Nanobody variants against a Ruoffia rhodanese-like protein

The target is a rhodanese-like domain-containing protein from Ruoffia.

Target sequence: MHKNIDITSFYQKANSESLIILDVRDTDEYEMGHVPNAINIPLDSLPKHTLALNEDETYYIICKTGKRAEKACHFLSEHGFKAICVEDGTQNWPGQLEHSNDFTVLL

Starting nanobody, numbered sequentially along the chain: EVQLVESGGGLVQTGDSLRLSCAASGSIFGIIAAAWFRQAPGKQRELVARVFVTGNAYYADFAKVRFTISRDTAKQTVYLQMSSLRPEDTAVYYCAVFTTPPDYWGQGTQVTVSS

The two are predicted to dock like this:
Amino acid sequence: MHKNIDITSFYQKANSESLIILDVRDTDEYEMGHVPNAINIPLDSLPKHTLALNEDETYYIICKTGKRAEKACHFLSEHGFKAICVEDGTQNWPGQLEHSNDFTVLL
Amino acid sequence: EVQLVESGGGLVQTGDSLRLSCAASGSIFGIIAAAWFRQAPGKQRELVARVFVTGNAYYADFAKVRFTISRDTAKQTVYLQMSSLRPEDTAVYYCAVFTTPPDYWGQGTQVTVSS
């Protein structure tokens, strides 16, 4: 399954709706700047985290250029999850990025 | 080493409410989500509710109306508020915290609902 959304449409949707956004880049990339409200689940770790995901939810998958996001969307779709691949990734994000100040949210 | 400690379980009657608590003994980094699972004797462990670090919550069908998952970040605690309890809710309830490895699991707290 290859549902995709271009970065401009994704930007507009993210500003108007509460989306679940999974950033599949490495953690250092995520900490240096990420789409607001994105949750970091690196691509290599994604198979270990499916217990946190549910088939009834829709996930928007983003990376730097879209290539890792395509792989993640393929994996998630094969495992029954609803995933939408964001084309062009964070490199073309038109808004401001959030930065993690190395702080991890405690429970 | 960080541990998750559940509390608040016990023996209650049909129709009662309980609040389960899950506290971390130290700092956990890279949190993706926190969740409650339950396992009745002879049954597979099943999701009750999950909350992403962003606040998005998901509930199993049996829990959607009667249960609420929440976080108190100041207390480093995750809660499961259970209302209108029924005998079929009898189970060991487990807290889980999913991170960019490892995942953390509590030892469980027993909830027993009598008729």
């Amino acid at each position: 399954m290859h549902k995709n959304i271009d970065i401009t449409s994704f930007y507009q949707k993210a500003n108007s709706e509460s989306l679940i956004i999974l950033d599949v880049r490495d953690t250092d990339e995520y900490e240096m700047g990420h789409v607001p409200n994105a949750i970091n689940i690196p691509l290599d770790s994604l198979p270990k985290h499916t217990l946190a995901l549910n088939e009834d939810e829709t996930y928007y998958i983003i990376c730097k250029t879209g290539k890792r996001a395509e792989k993640a969307c393929h994996f998630l779709s094969e495992h029954g999850f609803k995933a939408i691949c964001v084309e062009d990734g964070t490199q073309n994000w038109p808004g401001q990025l959030e930065h993690s100040n190395d702080f991890t949210v405690l429970l | 080493e960080v541990q998750l400690v559940e509390s608040g379980g016990g023996l209650v009657q049909t129709g009662d409410s309980l609040r389960l608590s899950c506290a971390a003994s130290g700092s956990i980094f890279g949190i993706i989500a926190a969740a409650w699972f339950r396992q009745a004797p002879g049954k597979q462990r099943e999701l009750v509710a999950r909350v992403f670090v962003t606040g998005n919550a998901y509930y199993a069908d049996f829990a959607k109306v009667r249960f609420t998952i929440s976080r108190d970040t100041a207390k480093q605690t995750v809660y499961l508020q259970m209302s209108s309890l029924r005998p079929e809710d009898t189970a060991v309830y487990y807290c889980a915290v999913f991170t960019t490895p490892p995942d953390y699991w509590g030892q469980g707290t027993q909830v027993t609902v009598s008729s």

All structures and binding effects described here are computed predictions, and none has been measured.

The first variant combines G30N and I31L in CDR1, and predicted affinity increases. Binder Gly30 only grazes target Thr104, while Asn30 lightly touches target Thr27, Glu31 and Val105. At binder position 31, the packing partners shift from target Leu106 and Leu107 to Val105 and Leu107. Binder Ile28 and Val53 also settle against target Leu107 and Ile39, respectively, and binder Asp103 gains a hydrogen bond to target His49. The loop may fit the target's hydrophobic tail better, though neither edit can be credited alone. Both are carried forward.

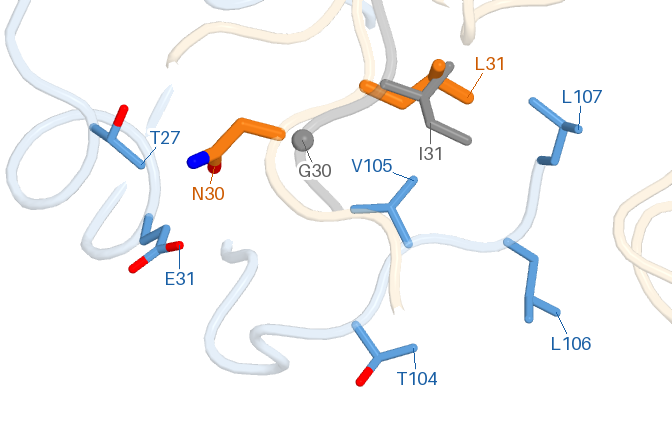
Close-up of G30N and I31L near target Thr27, Glu31 and Thr104 to Leu107, with old side chains gray, new ones orange and target residues blue. Dashes in these pictures mark polar contacts in a single prediction; a bond that most other predictions lack is treated as absent in the text.

With T99I and T100V in CDR3, the nanobody is expected to be a much weaker binder. In the best design so far, the backbone of Thr99 hydrogen-bonds to target His49, and Thr100 rests on target Pro42. Both edits remove a hydroxyl, but the variant has no reliable modelled position on the target, so contacts cannot show which matters. The pair is dropped.

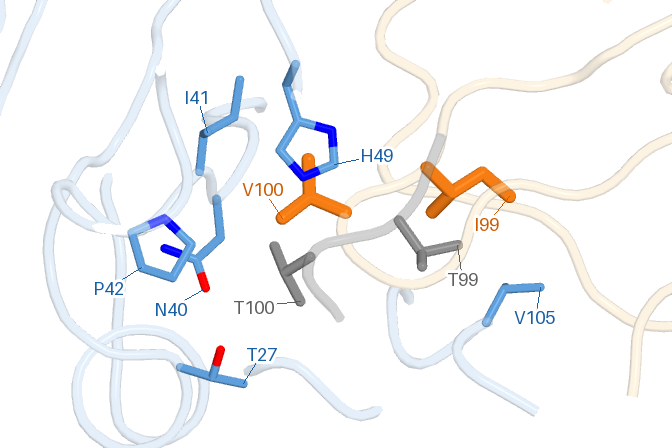
T99I and T100V, with target Asn40, Ile41, Pro42 and His49.

F29W, in CDR1, leaves predicted affinity about the same. Binder Phe29 lies against target Phe103 and Thr104, whereas the larger tryptophan only brushes Phe103. The extra aromatic surface seems to find no use, and Phe29 stays.

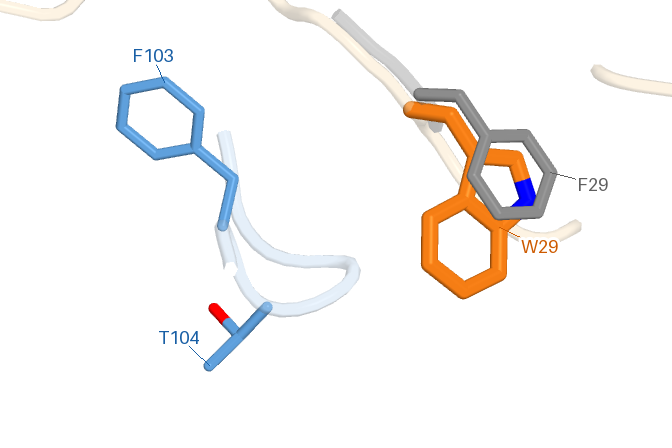
F29W beside target Phe103 and Thr104.

F29A also ranks about level with the best design so far. Alanine keeps the contact with target Phe103 and gives up Thr104. Since both enlarging and removing the ring make little difference, this side chain probably contributes little. The edit is not kept.

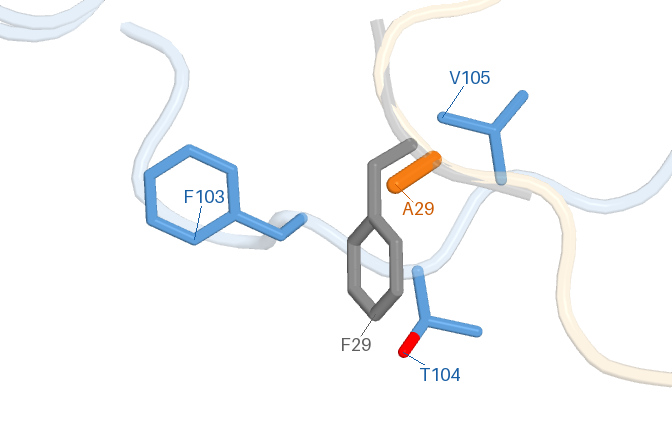
F29A with target Phe103, Thr104 and Val105.

The CDR3 edit D103N is expected to neither help nor hurt. Binder Asp103 hydrogen-bonds to target His49. Asparagine preserves that bond and adds one to the backbone of target Lys48, while binder Val78 loses touch with target Leu107. A negative charge appears unnecessary here, but the amide offers no net gain, so Asp103 remains.

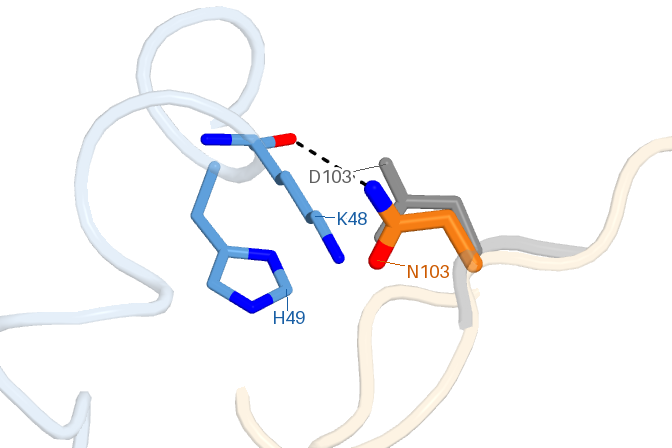
D103N next to target Lys48 and His49.

Pairing T100V with P101A in CDR3 is expected to enhance affinity. Binder Val100 packs against target Pro42, as threonine does, and adds a backbone hydrogen bond to target His49, while binder Asp103 loses its bond to that histidine. Neither proline nor alanine at binder position 101 makes a lasting contact. Valine's nonpolar branch may suit the proline ring, and removing the binder's proline may let the backbone adjust, but the effects are not separated. The result also casts suspicion on T99I in the earlier pair. This variant becomes the best design so far.

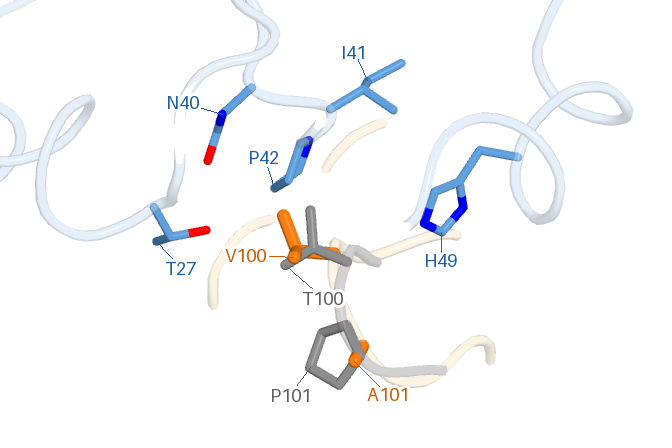
T100V and P101A, with target Ile41, Pro42 and His49.

T54I and N56D together, both in CDR2, rank lower. Binder Thr54 sits against target Asn37 and Ile39, but isoleucine holds only Asn37. Binder Asn56 skims target Ser18 and Ile20, and aspartate has no stable contact. Binder Ile32 also leaves target Ile39, and binder Arg50 loses its hydrogen bond to target Asn54, although binder Asp103 regains its bond to target His49. Looser packing around Ile39 is a plausible cause. Neither edit is kept.

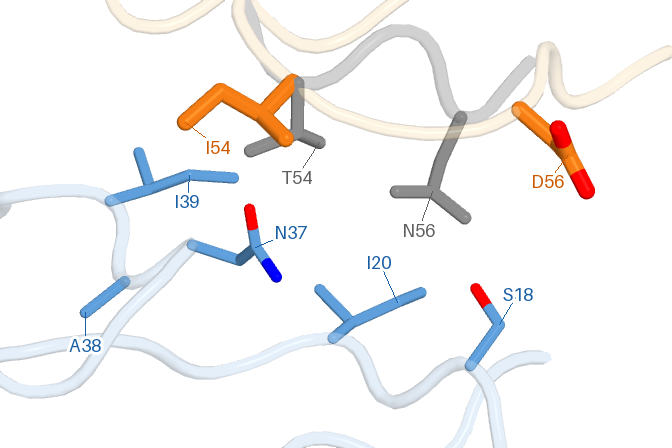
T54I and N56D near target Ser18, Ile20, Asn37 and Ile39.

For T54H in CDR2 with F98L in CDR3, predicted affinity decreases sharply. Binder His54 keeps target Asn37 and hydrogen-bonds to the backbone of target Ala38, but gives up Ile39. Binder Leu98 meets target Leu51 and Ala52 as phenylalanine does, with a smaller side chain, and binder Phe37 now touches Leu51. Binder Arg50 and Arg71 lose hydrogen bonds to target Asn54 and the Leu107 backbone, respectively, and binder Asp61 comes close to the like-charged target Asp56. The interface seems to shift unfavorably, through either edit or both, and the variant is set aside.

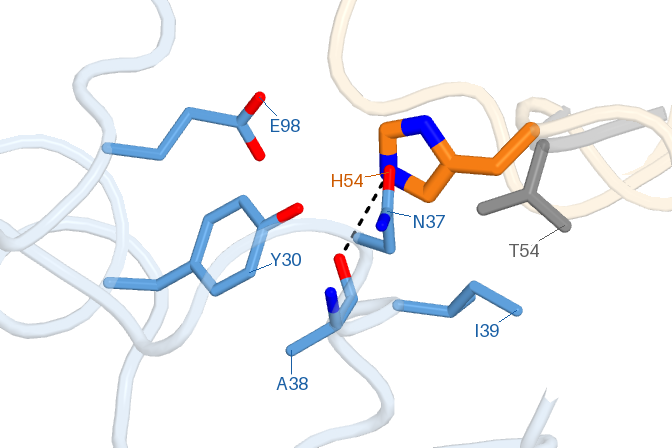
T54H with target Asn37, Ala38 and Ile39.

The CDR1 pair N30L and I32T is expected to hurt considerably. Binder Asn30 has only glancing contacts, but Ile32 nestles among target Ile39, Ile41 and His49. A smaller, more polar threonine would suit that largely hydrophobic patch poorly. This is a tentative reading, because the edits come together and the variant has no dependable modelled placement. Both are discarded.

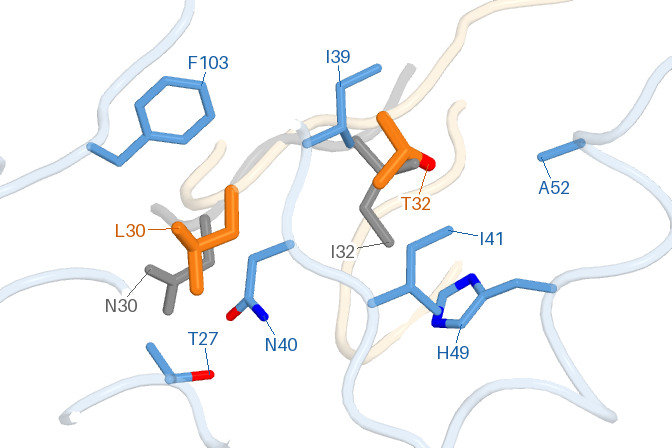
N30L and I32T, with target Thr27, Ile39, Ile41 and His49.

Y58Q alone, in CDR2, gives a nanobody that is expected to be a far weaker binder. Binder Tyr58 spreads across target Asn54, Asp56 and Glu57 and hydrogen-bonds to Asp56. Glutamine reaches only Glu57, through packing and a hydrogen bond. Binder Asn56 gains a bond to target Ser18, but binder Arg50 loses target Asn54, binder Thr73 loses target Leu106, and binder Asp61 approaches the negative target Asp56. This acidic loop appears to need a broad ring as well as a hydrogen-bond donor, so Tyr58 stays.

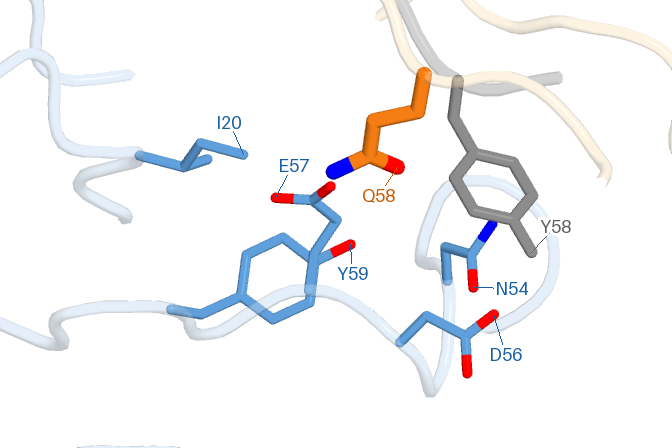
Y58Q against target Asn54, Asp56 and Glu57.

A variant with I28G in CDR1 and F98Y in CDR3 ranks much lower. In the best design so far, Ile28 packs against target Leu107 and forms a backbone-to-backbone hydrogen bond with target Val105, while Phe98 covers target Leu51 and Ala52. Glycine could loosen CDR1, and tyrosine would bring a hydroxyl to a nonpolar surface. The modelled complex is too uncertain to distinguish these possibilities, and neither edit goes forward.

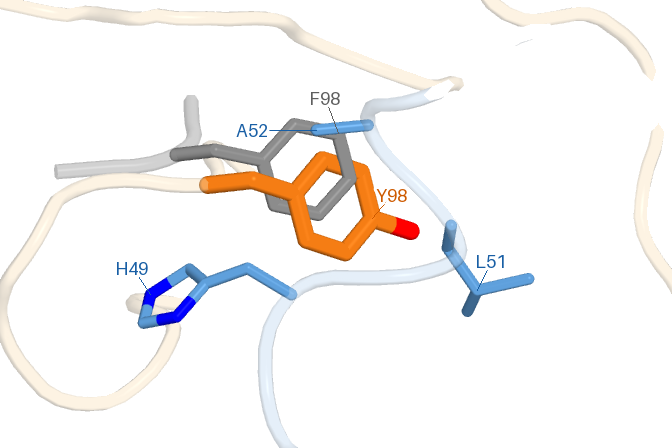
F98Y near target His49, Leu51 and Ala52.

Predicted affinity increases with N56Q in CDR2. Binder Asn56 hardly reaches target Ser18 and Ile20. Glutamine, longer by a methylene, hydrogen-bonds to Ser18 and to the backbone of target Leu19, and packs against Ile20. The same neutral amide apparently works better with the extra reach. The edit joins the best design so far.

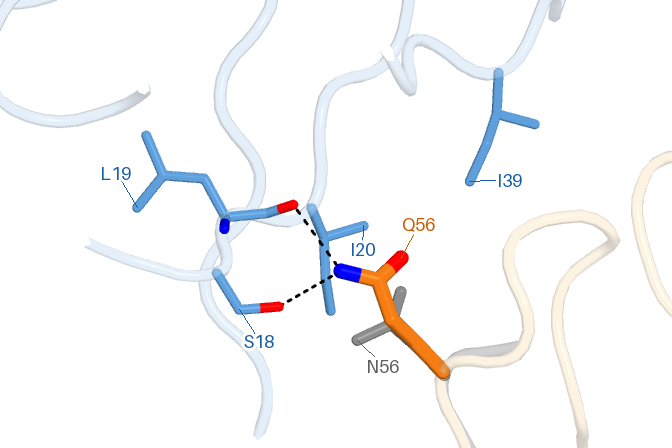
N56Q with target Ser18, Leu19 and Ile20.

Combining F29K in CDR1 with T99I in CDR3 is expected to reduce affinity. Binder Phe29, which now lies on target Val105, gives way to a lysine lying on target Phe103. Binder Thr99 has only a faint contact with target His49, whereas Ile99 makes a backbone hydrogen bond to it, and binder Asp103 bonds to it too. These contacts do not explain the decline. The pair is not kept.

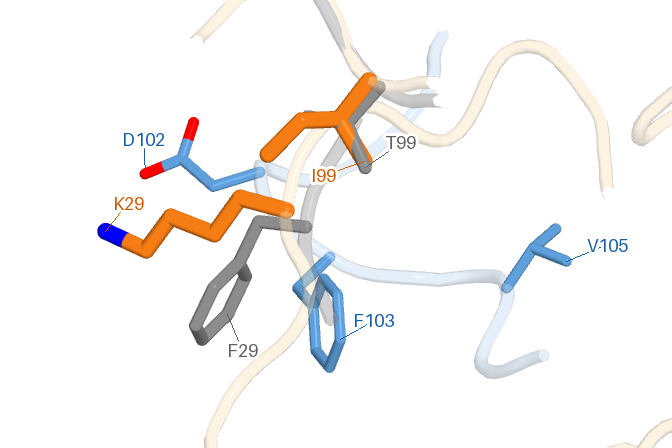
F29K and T99I, with target Asp102, Phe103 and Val105.

On its own, T99I ranks far lower. The backbone hydrogen bond to target His49 appears again, and binder Thr73 loses its contact with target Leu106, which seems too little to account for so large a drop. Threonine may help shape CDR3 in a way that the bulkier, nonpolar isoleucine cannot. This edit is enough to explain the preceding decline without blaming Lys29. Thr99 is retained.

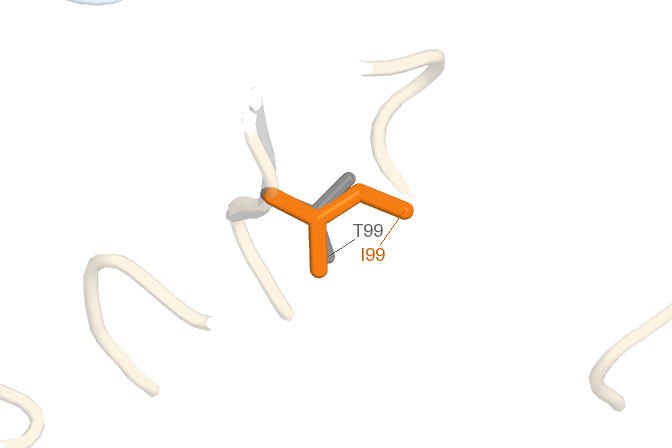
Close-up of T99I, with no target residue near enough to be drawn.

With A57T in CDR2 alongside T99I, predicted affinity again decreases steeply. Alanine and threonine at binder position 57 both just graze target Glu57, and binder Ile99 repeats its backbone bond to target His49. The outcome resembles that of T99I alone, so A57T shows no sign of compensating. Both are dropped.

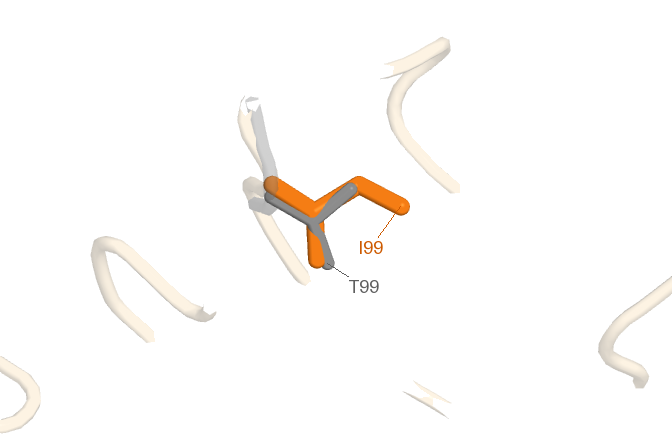
T99I in the variant that also carries A57T, with no target residue close enough to show.

The CDR1 edit I28S is expected to reduce affinity greatly. In the best design so far, Ile28 touches target Val105 and Leu106 only lightly, yet the serine variant cannot be placed on the target with confidence. Such slight contacts do not explain the loss. Together with the variant containing I28G, it suggests that hydrophobic bulk here supports the shape of CDR1 beside the target's tail. Ile28 stays.

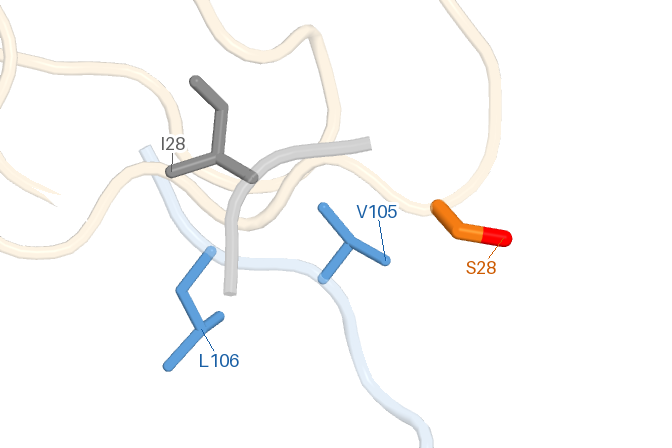
I28S near target Val105 and Leu106, with the variant overlaid on the earlier design's pose.

N30D in CDR1 with A57S in CDR2 leaves the ranking essentially unchanged. Binder Asn30 brushes target Thr27 and Glu31, and aspartate puts a negative charge near that glutamate. Serine at binder position 57 skims target Glu57 much as alanine does. Any repulsion seems mild or offset, perhaps because both sites are peripheral. Neither edit is adopted.

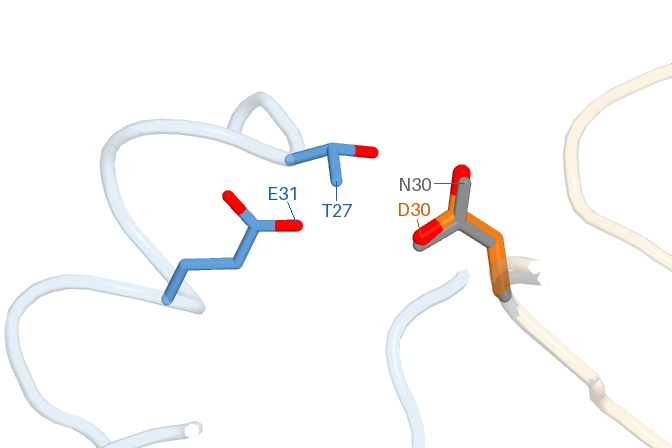
N30D beside target Thr27 and Glu31.

A57G is expected to have little effect on affinity. Glycine keeps the same marginal contact with target Glu57, suggesting that the binder's methyl group adds little here. Ala57 remains.

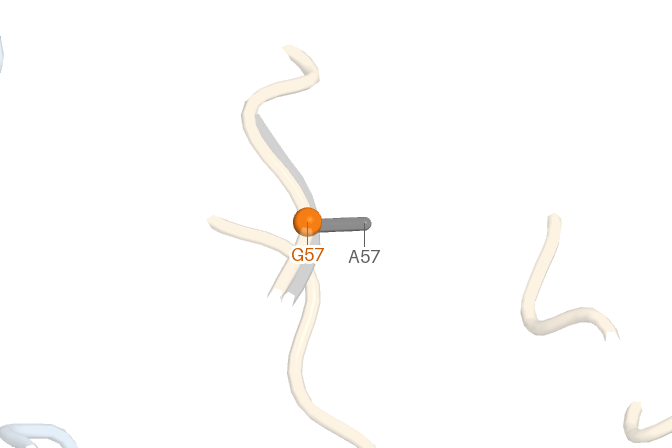
Close-up of A57G, with no target residue within drawing range.

The best design overall carries G30N, I31L, N56Q, T100V and P101A. It is expected to be a much stronger binder than the starting nanobody, and its interface is modelled with confidence.

Final sequence: EVQLVESGGGLVQTGDSLRLSCAASGSIFNLIAAAWFRQAPGKQRELVARVFVTGQAYYADFAKVRFTISRDTAKQTVYLQMSSLRPEDTAVYYCAVFTVAPDYWGQGTQVTVSS

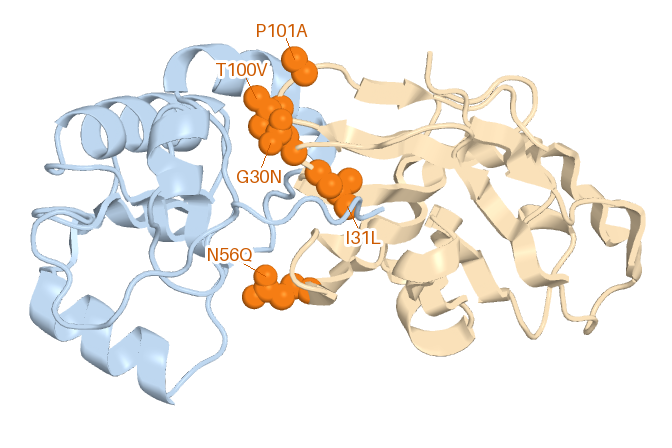
The whole final complex, with the target pale blue, the binder pale orange and side chains that differ from the start as orange spheres.

The predictions favor a binder that covers this target's hydrophobic patches with nonpolar side chains. Binder Ile32 meets target Ile39, Ile41 and His49, while binder Phe52, never varied, spans target Ile20, Ile39, Leu53 and Tyr59. Binder Val53 and a compact Thr54 add to the packing on Ile39. In CDR3, Phe98 covers target Leu51 and Ala52, and Val100, introduced with Ala101, rests on target Pro42 and bonds through its backbone to target His49. The target's tail is held by binder Leu31 and Val97 at Leu107, Thr73 at Leu106, and Arg71 at the Leu107 backbone.

At the polar edges, the predictions favor side chains with reach and hydrogen-bond donors: binder Gln56 for target Ser18 and the Leu19 backbone, binder Tyr58 for the loop around target Asp56, and binder Arg50 for a salt bridge with target Glu57 and a bond to the Ala52 backbone. Binder positions 29, 30, 57 and 103 appear more forgiving.

The clearest edits to avoid are I28S, Y58Q and T99I, each expected to be very costly alone, even though Ile28 and Thr99 make little direct contact. The predictions also disfavor threonine at binder position 32, larger residues at 54, aspartate at 56, and leucine or tyrosine at 98, though that evidence comes only from paired edits.